User: A tyrosine in a surface loop marks this site on methylated-DNA--[protein]-cysteine S-methyltransferase, a DNA repair enzyme from a Nitrososphaeria archaeon. We start from a 63-residue minibinder.

Target: MKYCFFETPFKVLLGYIWSEKGLREMCFYENLEDFKKYVREEYPEAVEGRLVELEEQLERYFKGECRCIDFPLNIYGTIFQKSVWSIVRKIPYGEVRSYKWVAEQLGKPRYSRAVGRALASNPVVLVIPCHRVIRSDGSLGGYGGRVWLKEELIKFEKKFTENLRFKQAKQL

Starting binder: SSEFEDMTKRQQITYARGEIGELTGDDSAKNYDPKEIARKIKELAKTRPELLEKYKSFLEKYL

Backbone model:
């Protein structure tokens, strides 16, 4: 196991942990000390390294390029959790869907609360873009106690999606 | 399964909360501590005996 971090423009960092089998965890942290403490406790054999391909994708994401962060995953979850995460991973950059919509995509239209629980257990933020899932009434729902960051990420993606579509339309 | 035993303590707790919520429909499962998880898994195992083997080491640690 290896670990690294990425400083974001939102005054939080991304801590990520991987092996040759893929990305295991990626989460937001207030500071590097909290992330390193987590690594020492949960992955005591992990060493600091670099994951250049993911770092380049994170750089492009935070520069406002309209791309999904796409990286091989080696994550744990129930069959239901993995099904939810798979649907959510397909939500395009700059778009949002409801918890109800996700439940409907699973053929389980009454399961929107269970979808919310599965997304609260997301092991890899951004790659599984749970910030793009909101309530049907337009309210945000949860984001691991950082609803402000969920709002900022949604606004960020919409801003750059509009700029990109405008630029592409001019080039046609 | 061997996948569960390869999880970290935090991952095992998150996984078990998820499975209890799926089996019971109970939203409060997301807040269960490890002892509450173990008790609930043992209760569910009365009708789902495969859970005893899946969670064996977890049950031994917290029950």
């Amino acid at each position: 196991m290896k670990y690294c971090f990425f400083e974001t423009p939102f005054k939080v960092l991304l801590g990520y942990i991987w092996s040759e089998k893929g990305l295991r965890e990626m989460c937001f942290y207030e500071n590097l000390e909290d992330f390193k403490k987590y690594v020492r406790e949960e992955y005591p054999e992990a060493v600091e390294g670099r994951l250049v391909e993911l770092e380049e994708q994170l750089e492009r994401y935070f520069k406002g390029e309209c791309r999904c962060i796409d990286f091989p995953l080696n994550i744990y979850g129930t069959i239901f959790q993995k099904s939810v995460w798979s649907i959510v991973r397909k939500i395009p950059y700059g778009e949002v869907r409801s918890y109800k919509w996700v439940a409907e995509q699973l053929g389980k239209p009454r399961y929107s609360r269970a979808v919310g629980r599965a997304l609260a257990s997301n092991p890899v933020v951004l790659v599984i873009p749970c910030h793009r899932v909101i309530r049907s009434d337009g309210s945000l729902g949860g984001y691991g106690g950082r609803v402000w960051l969920k709002e900022e990420l949604i606004k960020f993606e919409k801003k750059f999606t509009e700029n990109l579509r405008f630029k592409q339309a001019k080039q046609l | 399964s061997s996948e569960f035993e390869d999880m970290t303590k935090r991952q095992q707790i998150t996984y078990a909360r998820g499975e209890i919520g799926e089996l019971t429909g109970d939203d409060s499962a997301k807040n269960y501590d490890p002892k509450e998880i173990a008790r609930k898994i043992k209760e569910l195992a009365k009708t789902r005996p495969e859970l005893l083997e899946k969670y064996k080491s977890f049950l031994e640690k917290y029950l």

How does the binder sit?

Model: Its opening loop lies against that tyrosine, the target's Tyr76. Its first helix runs past the target's Glu25 and Thr78, and its second meets Arg113 and Arg117. All structures and binding effects here are computed predictions, not measurements.

User: Each round makes replacements in the current lead, the best binder so far. What does T14S do?

Model: The binder's Thr14, in the first helix, rests against the target's Ser121. Predicted affinity is essentially unchanged, and the replacement is not kept. Serine hydrogen-bonds to Ser121, so threonine's methyl group seems dispensable.

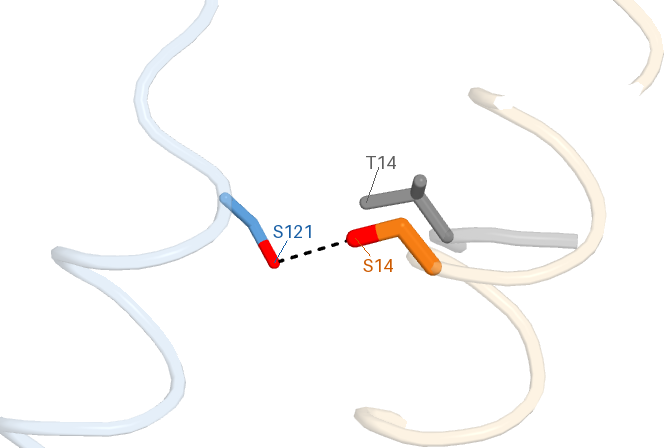
T14S beside Ser121, with the old side chain gray, the new one orange and the target's residues blue. Dashes in these pictures mark polar contacts in a single prediction; only those that persist from model to model count as bonds in the text.

User: What about G21W?

Model: Gly21, in the same helix, makes a backbone hydrogen bond to the target's Arg117. The modelled interface holds level, so the lead stays. Tryptophan lies against the target's Tyr111 and Ala114, perhaps only compensating for the hydrogen bond, which disappears.

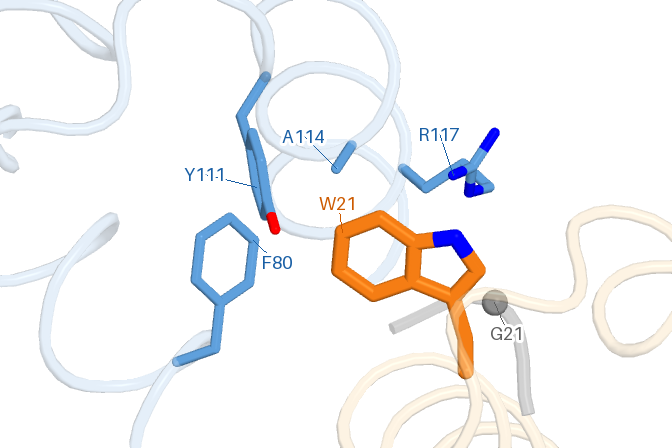
G21W with the target's Phe80, Tyr111, Ala114 and Arg117.

User: And D6K with D27E?

Model: The binder's loop residue Asp6 grazes the target's Tyr76, while Asp27, in the second helix, forms salt bridges with Arg113 and Arg117. The pair brings a predicted loss and is dropped. The variant cannot be placed reliably, and either the charge reversal or the longer acid could be responsible.

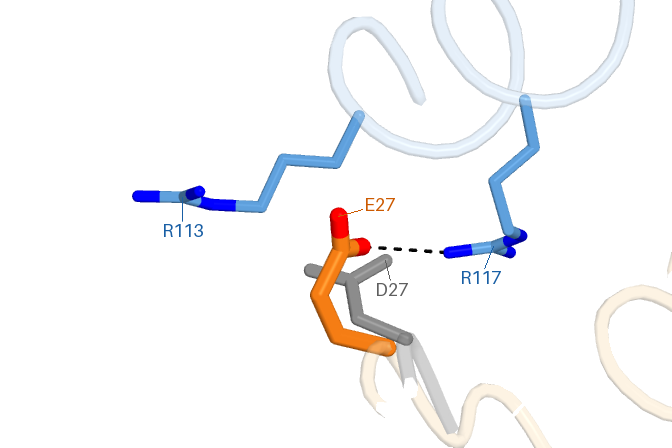
D27E with the target's Arg113 and Arg117.

User: How does K30Y fare?

Model: Lys30, in the binder's second helix, has no lasting contact with the target. The variant is predicted to bind more tightly and becomes the current lead. Tyr30 leans on the target's Arg117 and hydrogen-bonds to it, while Gly21 loses its bond to that arginine. The ring may help, as may removing a positive charge near the target's arginines.

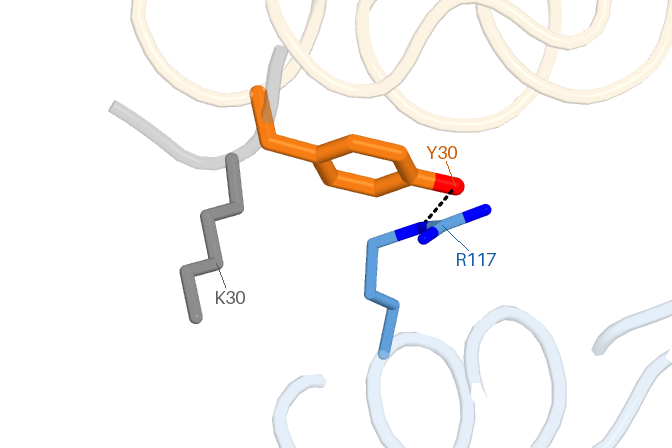
K30Y beside the target's Arg117.

User: What follows from G18A with E36Q?

Model: Gly18, in the first helix, only brushes the target's Thr78 and Gln81, and Glu36, in the third, makes no persistent contact. Predicted affinity increases, and both replacements are carried forward. Their contacts stay as they were, though the binder's Thr8 regains a hydrogen bond to the target's Glu42. Alanine may steady the helix, but neither replacement can be credited alone.

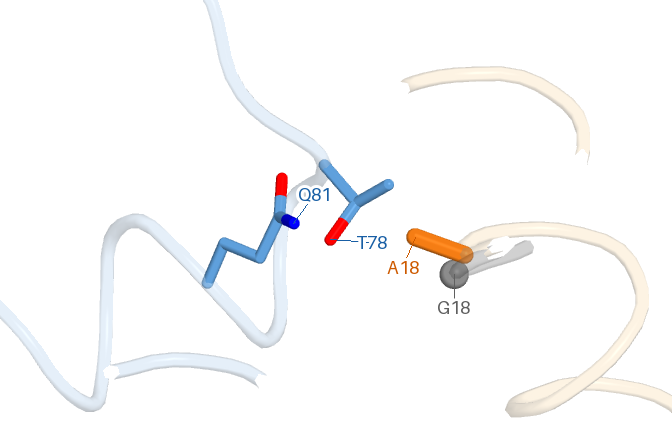
G18A near the target's Thr78 and Gln81.

User: Then A18L, at the same position?

Model: Ala18 has only glancing contact with the target's Thr78 and Gln81. The result is a large predicted loss, so alanine stays. No dependable binding arrangement emerges, which suggests a gap that admits glycine or alanine but not leucine.

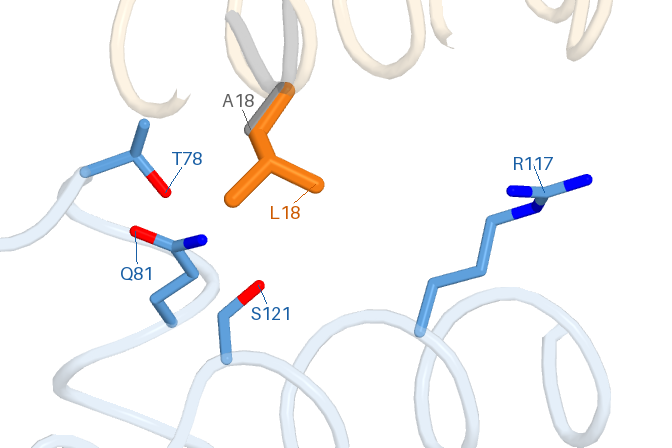
A18L laid onto the earlier design's pose, with the target's Thr78, Gln81, Arg117 and Ser121.

User: What happens with E19H and E22F?

Model: Both are in the first helix. Glu19 skims the target's Thr78, while Glu22 hydrogen-bonds to it and presses against both it and Phe80. The modelled interface deteriorates sharply, and the pair is discarded. The binder's placement becomes uncertain. Phenylalanine cannot make that hydrogen bond, a plausible cause, though histidine may contribute.

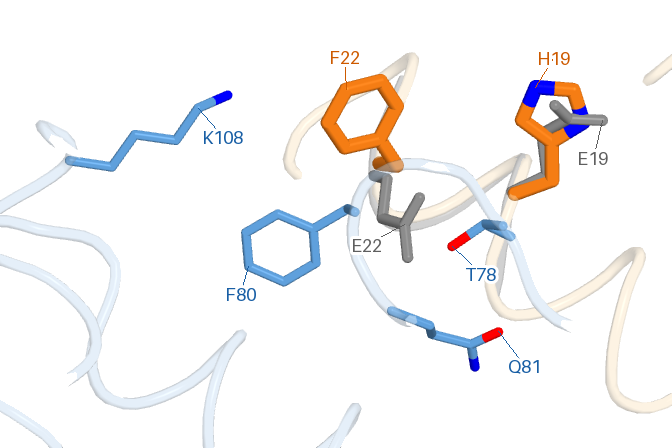
E22F and E19H laid onto the earlier design's pose, with the target's Thr78, Phe80, Gln81 and Lys108.

User: And Y30L?

Model: In the current lead, Tyr30 rests on the target's Arg117. Predicted affinity hardly moves, and tyrosine is retained. Leucine only just reaches Arg117, and the binder's Gln11 loses a hydrogen bond to the target's Glu25. The ring therefore looks optional, and the earlier gain may owe more to removing lysine.

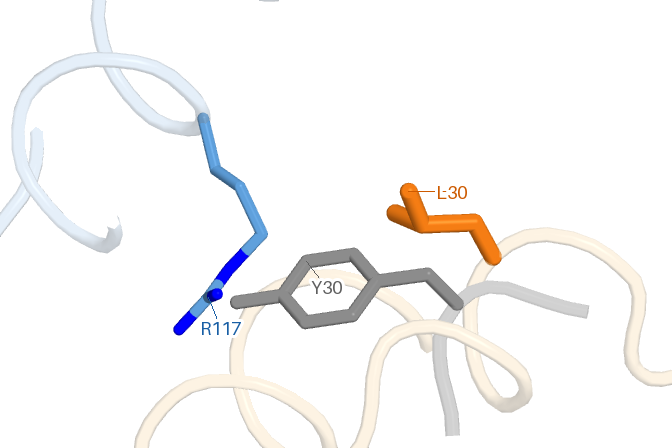
Y30L beside the target's Arg117.

User: What about E22F with D27Y?

Model: Glu22 holds the target's Thr78 and Phe80, and Asp27 pairs with Arg113 and Arg117. This variant is predicted to bind far more weakly and is set aside. It has no trustworthy position on the target. Neither ring carries the charge of the acid it replaces, so two polar anchors are probably lost, in shares that cannot be separated.

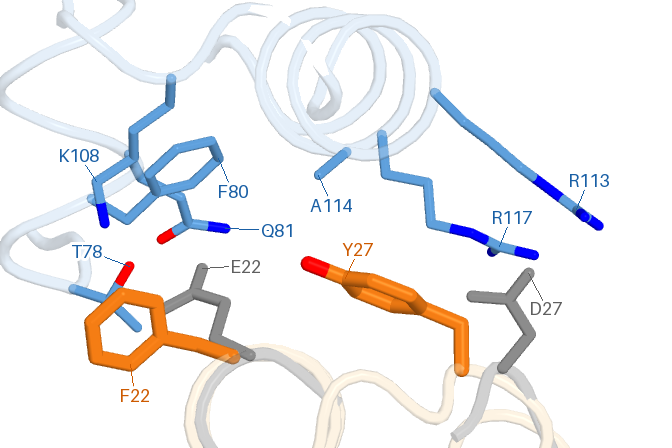
E22F and D27Y laid onto the earlier design's pose, with the target's Thr78, Phe80, Gln81, Lys108, Arg113, Ala114 and Arg117.

User: What does I41V do?

Model: Ile41, in the binder's third helix, lies away from the target. There is no clear predicted change, so the lead stands. Valine makes no regular contact either, and the helix apparently tolerates the smaller side chain.

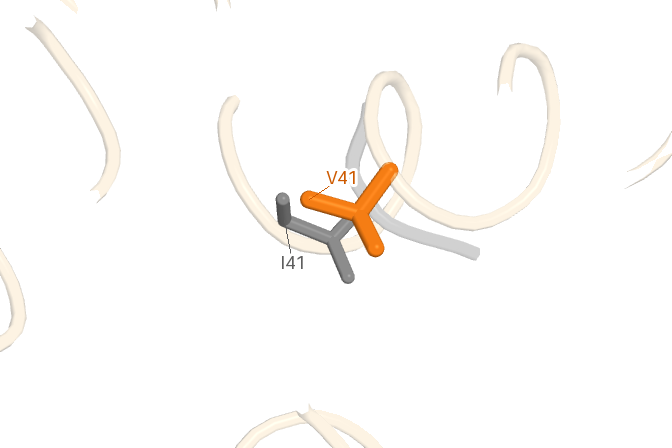
I41V, with no target residue close enough to be drawn.

User: And Q11K?

Model: Gln11, in the first helix, hydrogen-bonds to the target's Glu25 and Tyr43. The modelled interface improves, making this the current lead. Lysine forms a salt bridge with Glu25 and a hydrogen bond to the target's Tyr38. A long, positive side chain probably suits this acidic patch better than a neutral amide.

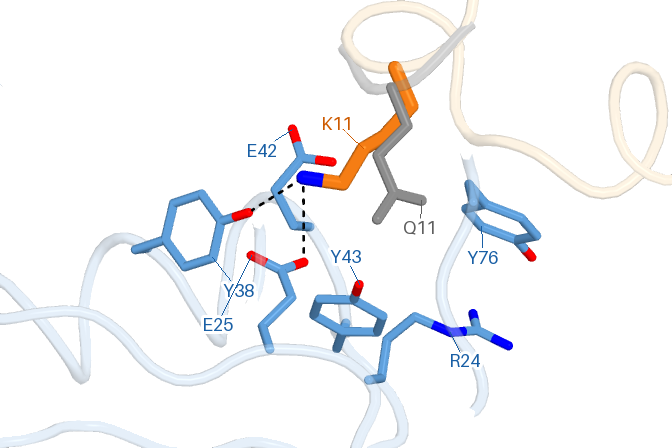
Q11K among the target's Arg24, Glu25, Tyr38, Glu42, Tyr43 and Tyr76.

User: How do E3L and D27N fare together?

Model: Glu3, in the opening loop, lies on the target's Tyr76 and forms a salt bridge with Lys82, while Asp27 bridges to both arginines. Predicted affinity is much lower, and neither is kept. Leu3 still meets Tyr76, Asn27 hydrogen-bonds to Arg117, and the binder's Lys11 now touches Glu42. However, the salt bridges at both replaced positions vanish, which likely explains the combined loss.

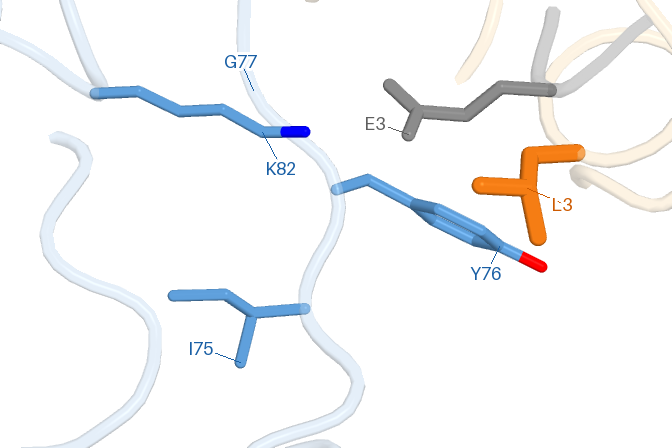
E3L with the target's Ile75, Tyr76, Gly77 and Lys82.

User: What about K11N?

Model: Lys11 engages the target's Glu25 and Tyr38. Predicted affinity decreases, so lysine remains. Asparagine makes only faint contact with Glu25, Tyr43 and Tyr76, although the binder's Thr8 and Arg10 settle against the target's Tyr43 and Tyr38, respectively. It seems to lack both the reach and the charge for Glu25.

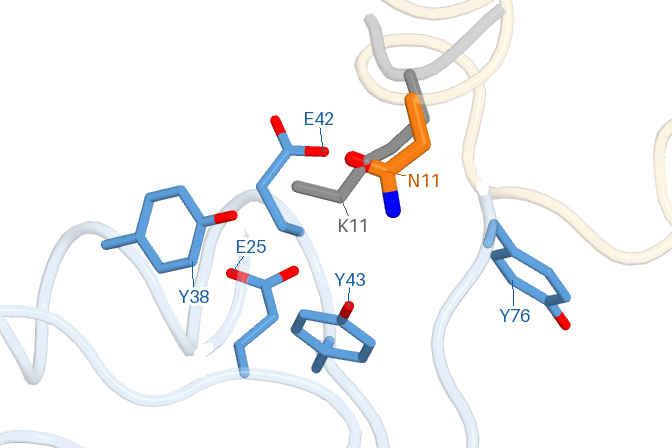
K11N among the target's Glu25, Tyr38, Glu42, Tyr43 and Tyr76.

User: And E19L with E22D?

Model: Glu19 lightly touches the target's Thr78, and Glu22 bonds to it while resting against it and Phe80. A large predicted loss rules the pair out. Leu19 still grazes Thr78, and the binder's Lys11 gains contact with Glu42. Asp22 keeps the hydrogen bond and the Phe80 contact but no longer fits snugly against Thr78. Shorter reach or lost charge at position 19 may matter, but these modest contact changes do not explain so big a drop.

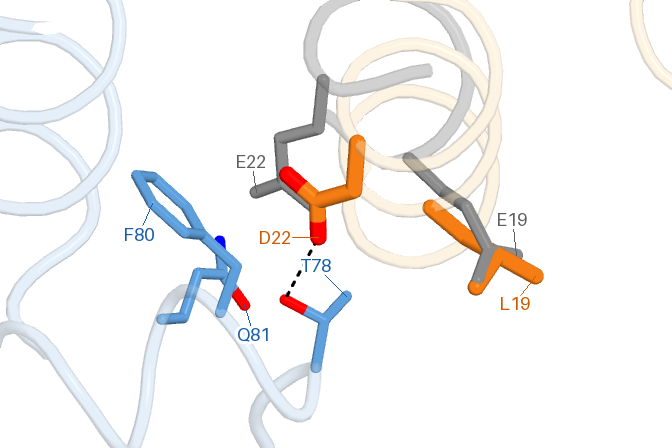
E22D and E19L with the target's Thr78, Phe80 and Gln81.

User: What comes of M7V?

Model: Met7, in the opening loop, lies against the target's Tyr76. With valine, the binder is predicted to bind much more weakly, so methionine stays. The modelled placement is unreliable. A short, branched side chain probably cannot cover the ring as flexible methionine does.

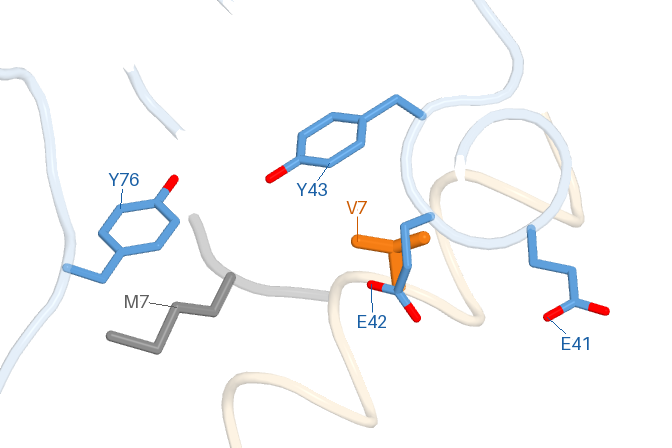
M7V laid onto the earlier design's pose, with the target's Glu41, Glu42, Tyr43 and Tyr76.

User: And K11Q with D27E?

Model: Lys11 pairs with the target's Glu25 and bonds to Tyr38, and Asp27 pairs with Arg113 and Arg117. Predicted affinity is lower, leaving the lead unchanged. Gln11 returns to hydrogen-bonding with Glu25 and Tyr43, while Glu27 touches Arg113 but forms a salt bridge only with Arg117. Undoing the earlier gain at position 11 could be enough, so the cost of Glu27 remains unclear.

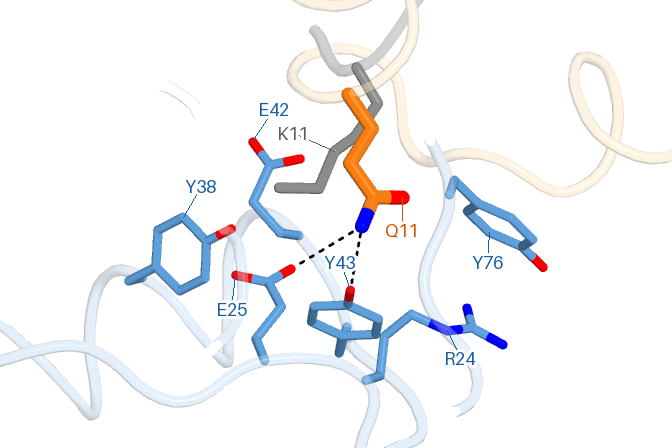
K11Q among the target's Arg24, Glu25, Tyr38, Glu42, Tyr43 and Tyr76.

User: What does Y15Q do?

Model: Tyr15, in the first helix, covers the target's Gly77 and Thr78. The modelled interface deteriorates greatly, and tyrosine is kept. No convincing complex is predicted. Glycine leaves the target's backbone accessible, and a broad ring likely fits there better than a slender polar chain.

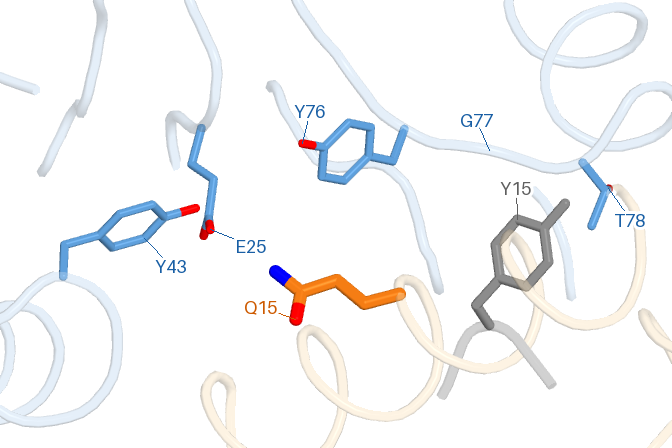
Y15Q laid onto the earlier design's pose, with the target's Glu25, Tyr43, Tyr76, Gly77 and Thr78.

User: Which design comes out best overall?

Model: The one carrying Q11K, G18A, K30Y and E36Q. Its interface is confidently modelled, and its predicted affinity is far higher than that of the start.

Final binder: SSEFEDMTKRKQITYARAEIGELTGDDSAYNYDPKQIARKIKELAKTRPELLEKYKSFLEKYL

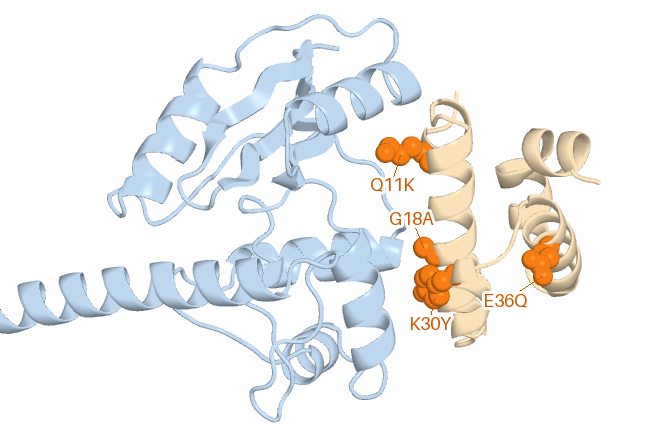
The whole final complex, with the target pale blue, the binder pale orange and the side chains that differ from the start as orange spheres.

User: What does this target want from a binder?

Model: The predictions favor close cover of the target's loop, with the binder's Met7 on Tyr76 and Tyr15 over Gly77 and Thr78. Beside them, position 18 should stay small.

Around that loop they favor matching charges. Lysine at binder position 11 suits the target's Glu25 better than either amide, and the binder's Arg10 and Thr8 engage the nearby Glu41 and Glu42 patch, though neither is varied. The binder's Glu3 meets Lys82, Glu22 meets Thr78 and Phe80, and Asp27 meets Arg113 and Arg117. These three acids look worth keeping, but they are only ever replaced in paired changes, so their individual weights are uncertain. Position 30 does well with a neutral tyrosine or leucine, while positions 14, 21 and 41 accept the alternatives tried.

The predictions argue against shortening Met7 or Lys11, removing the ring at position 15, crowding position 18, and neutralizing or resizing the acids that face the target.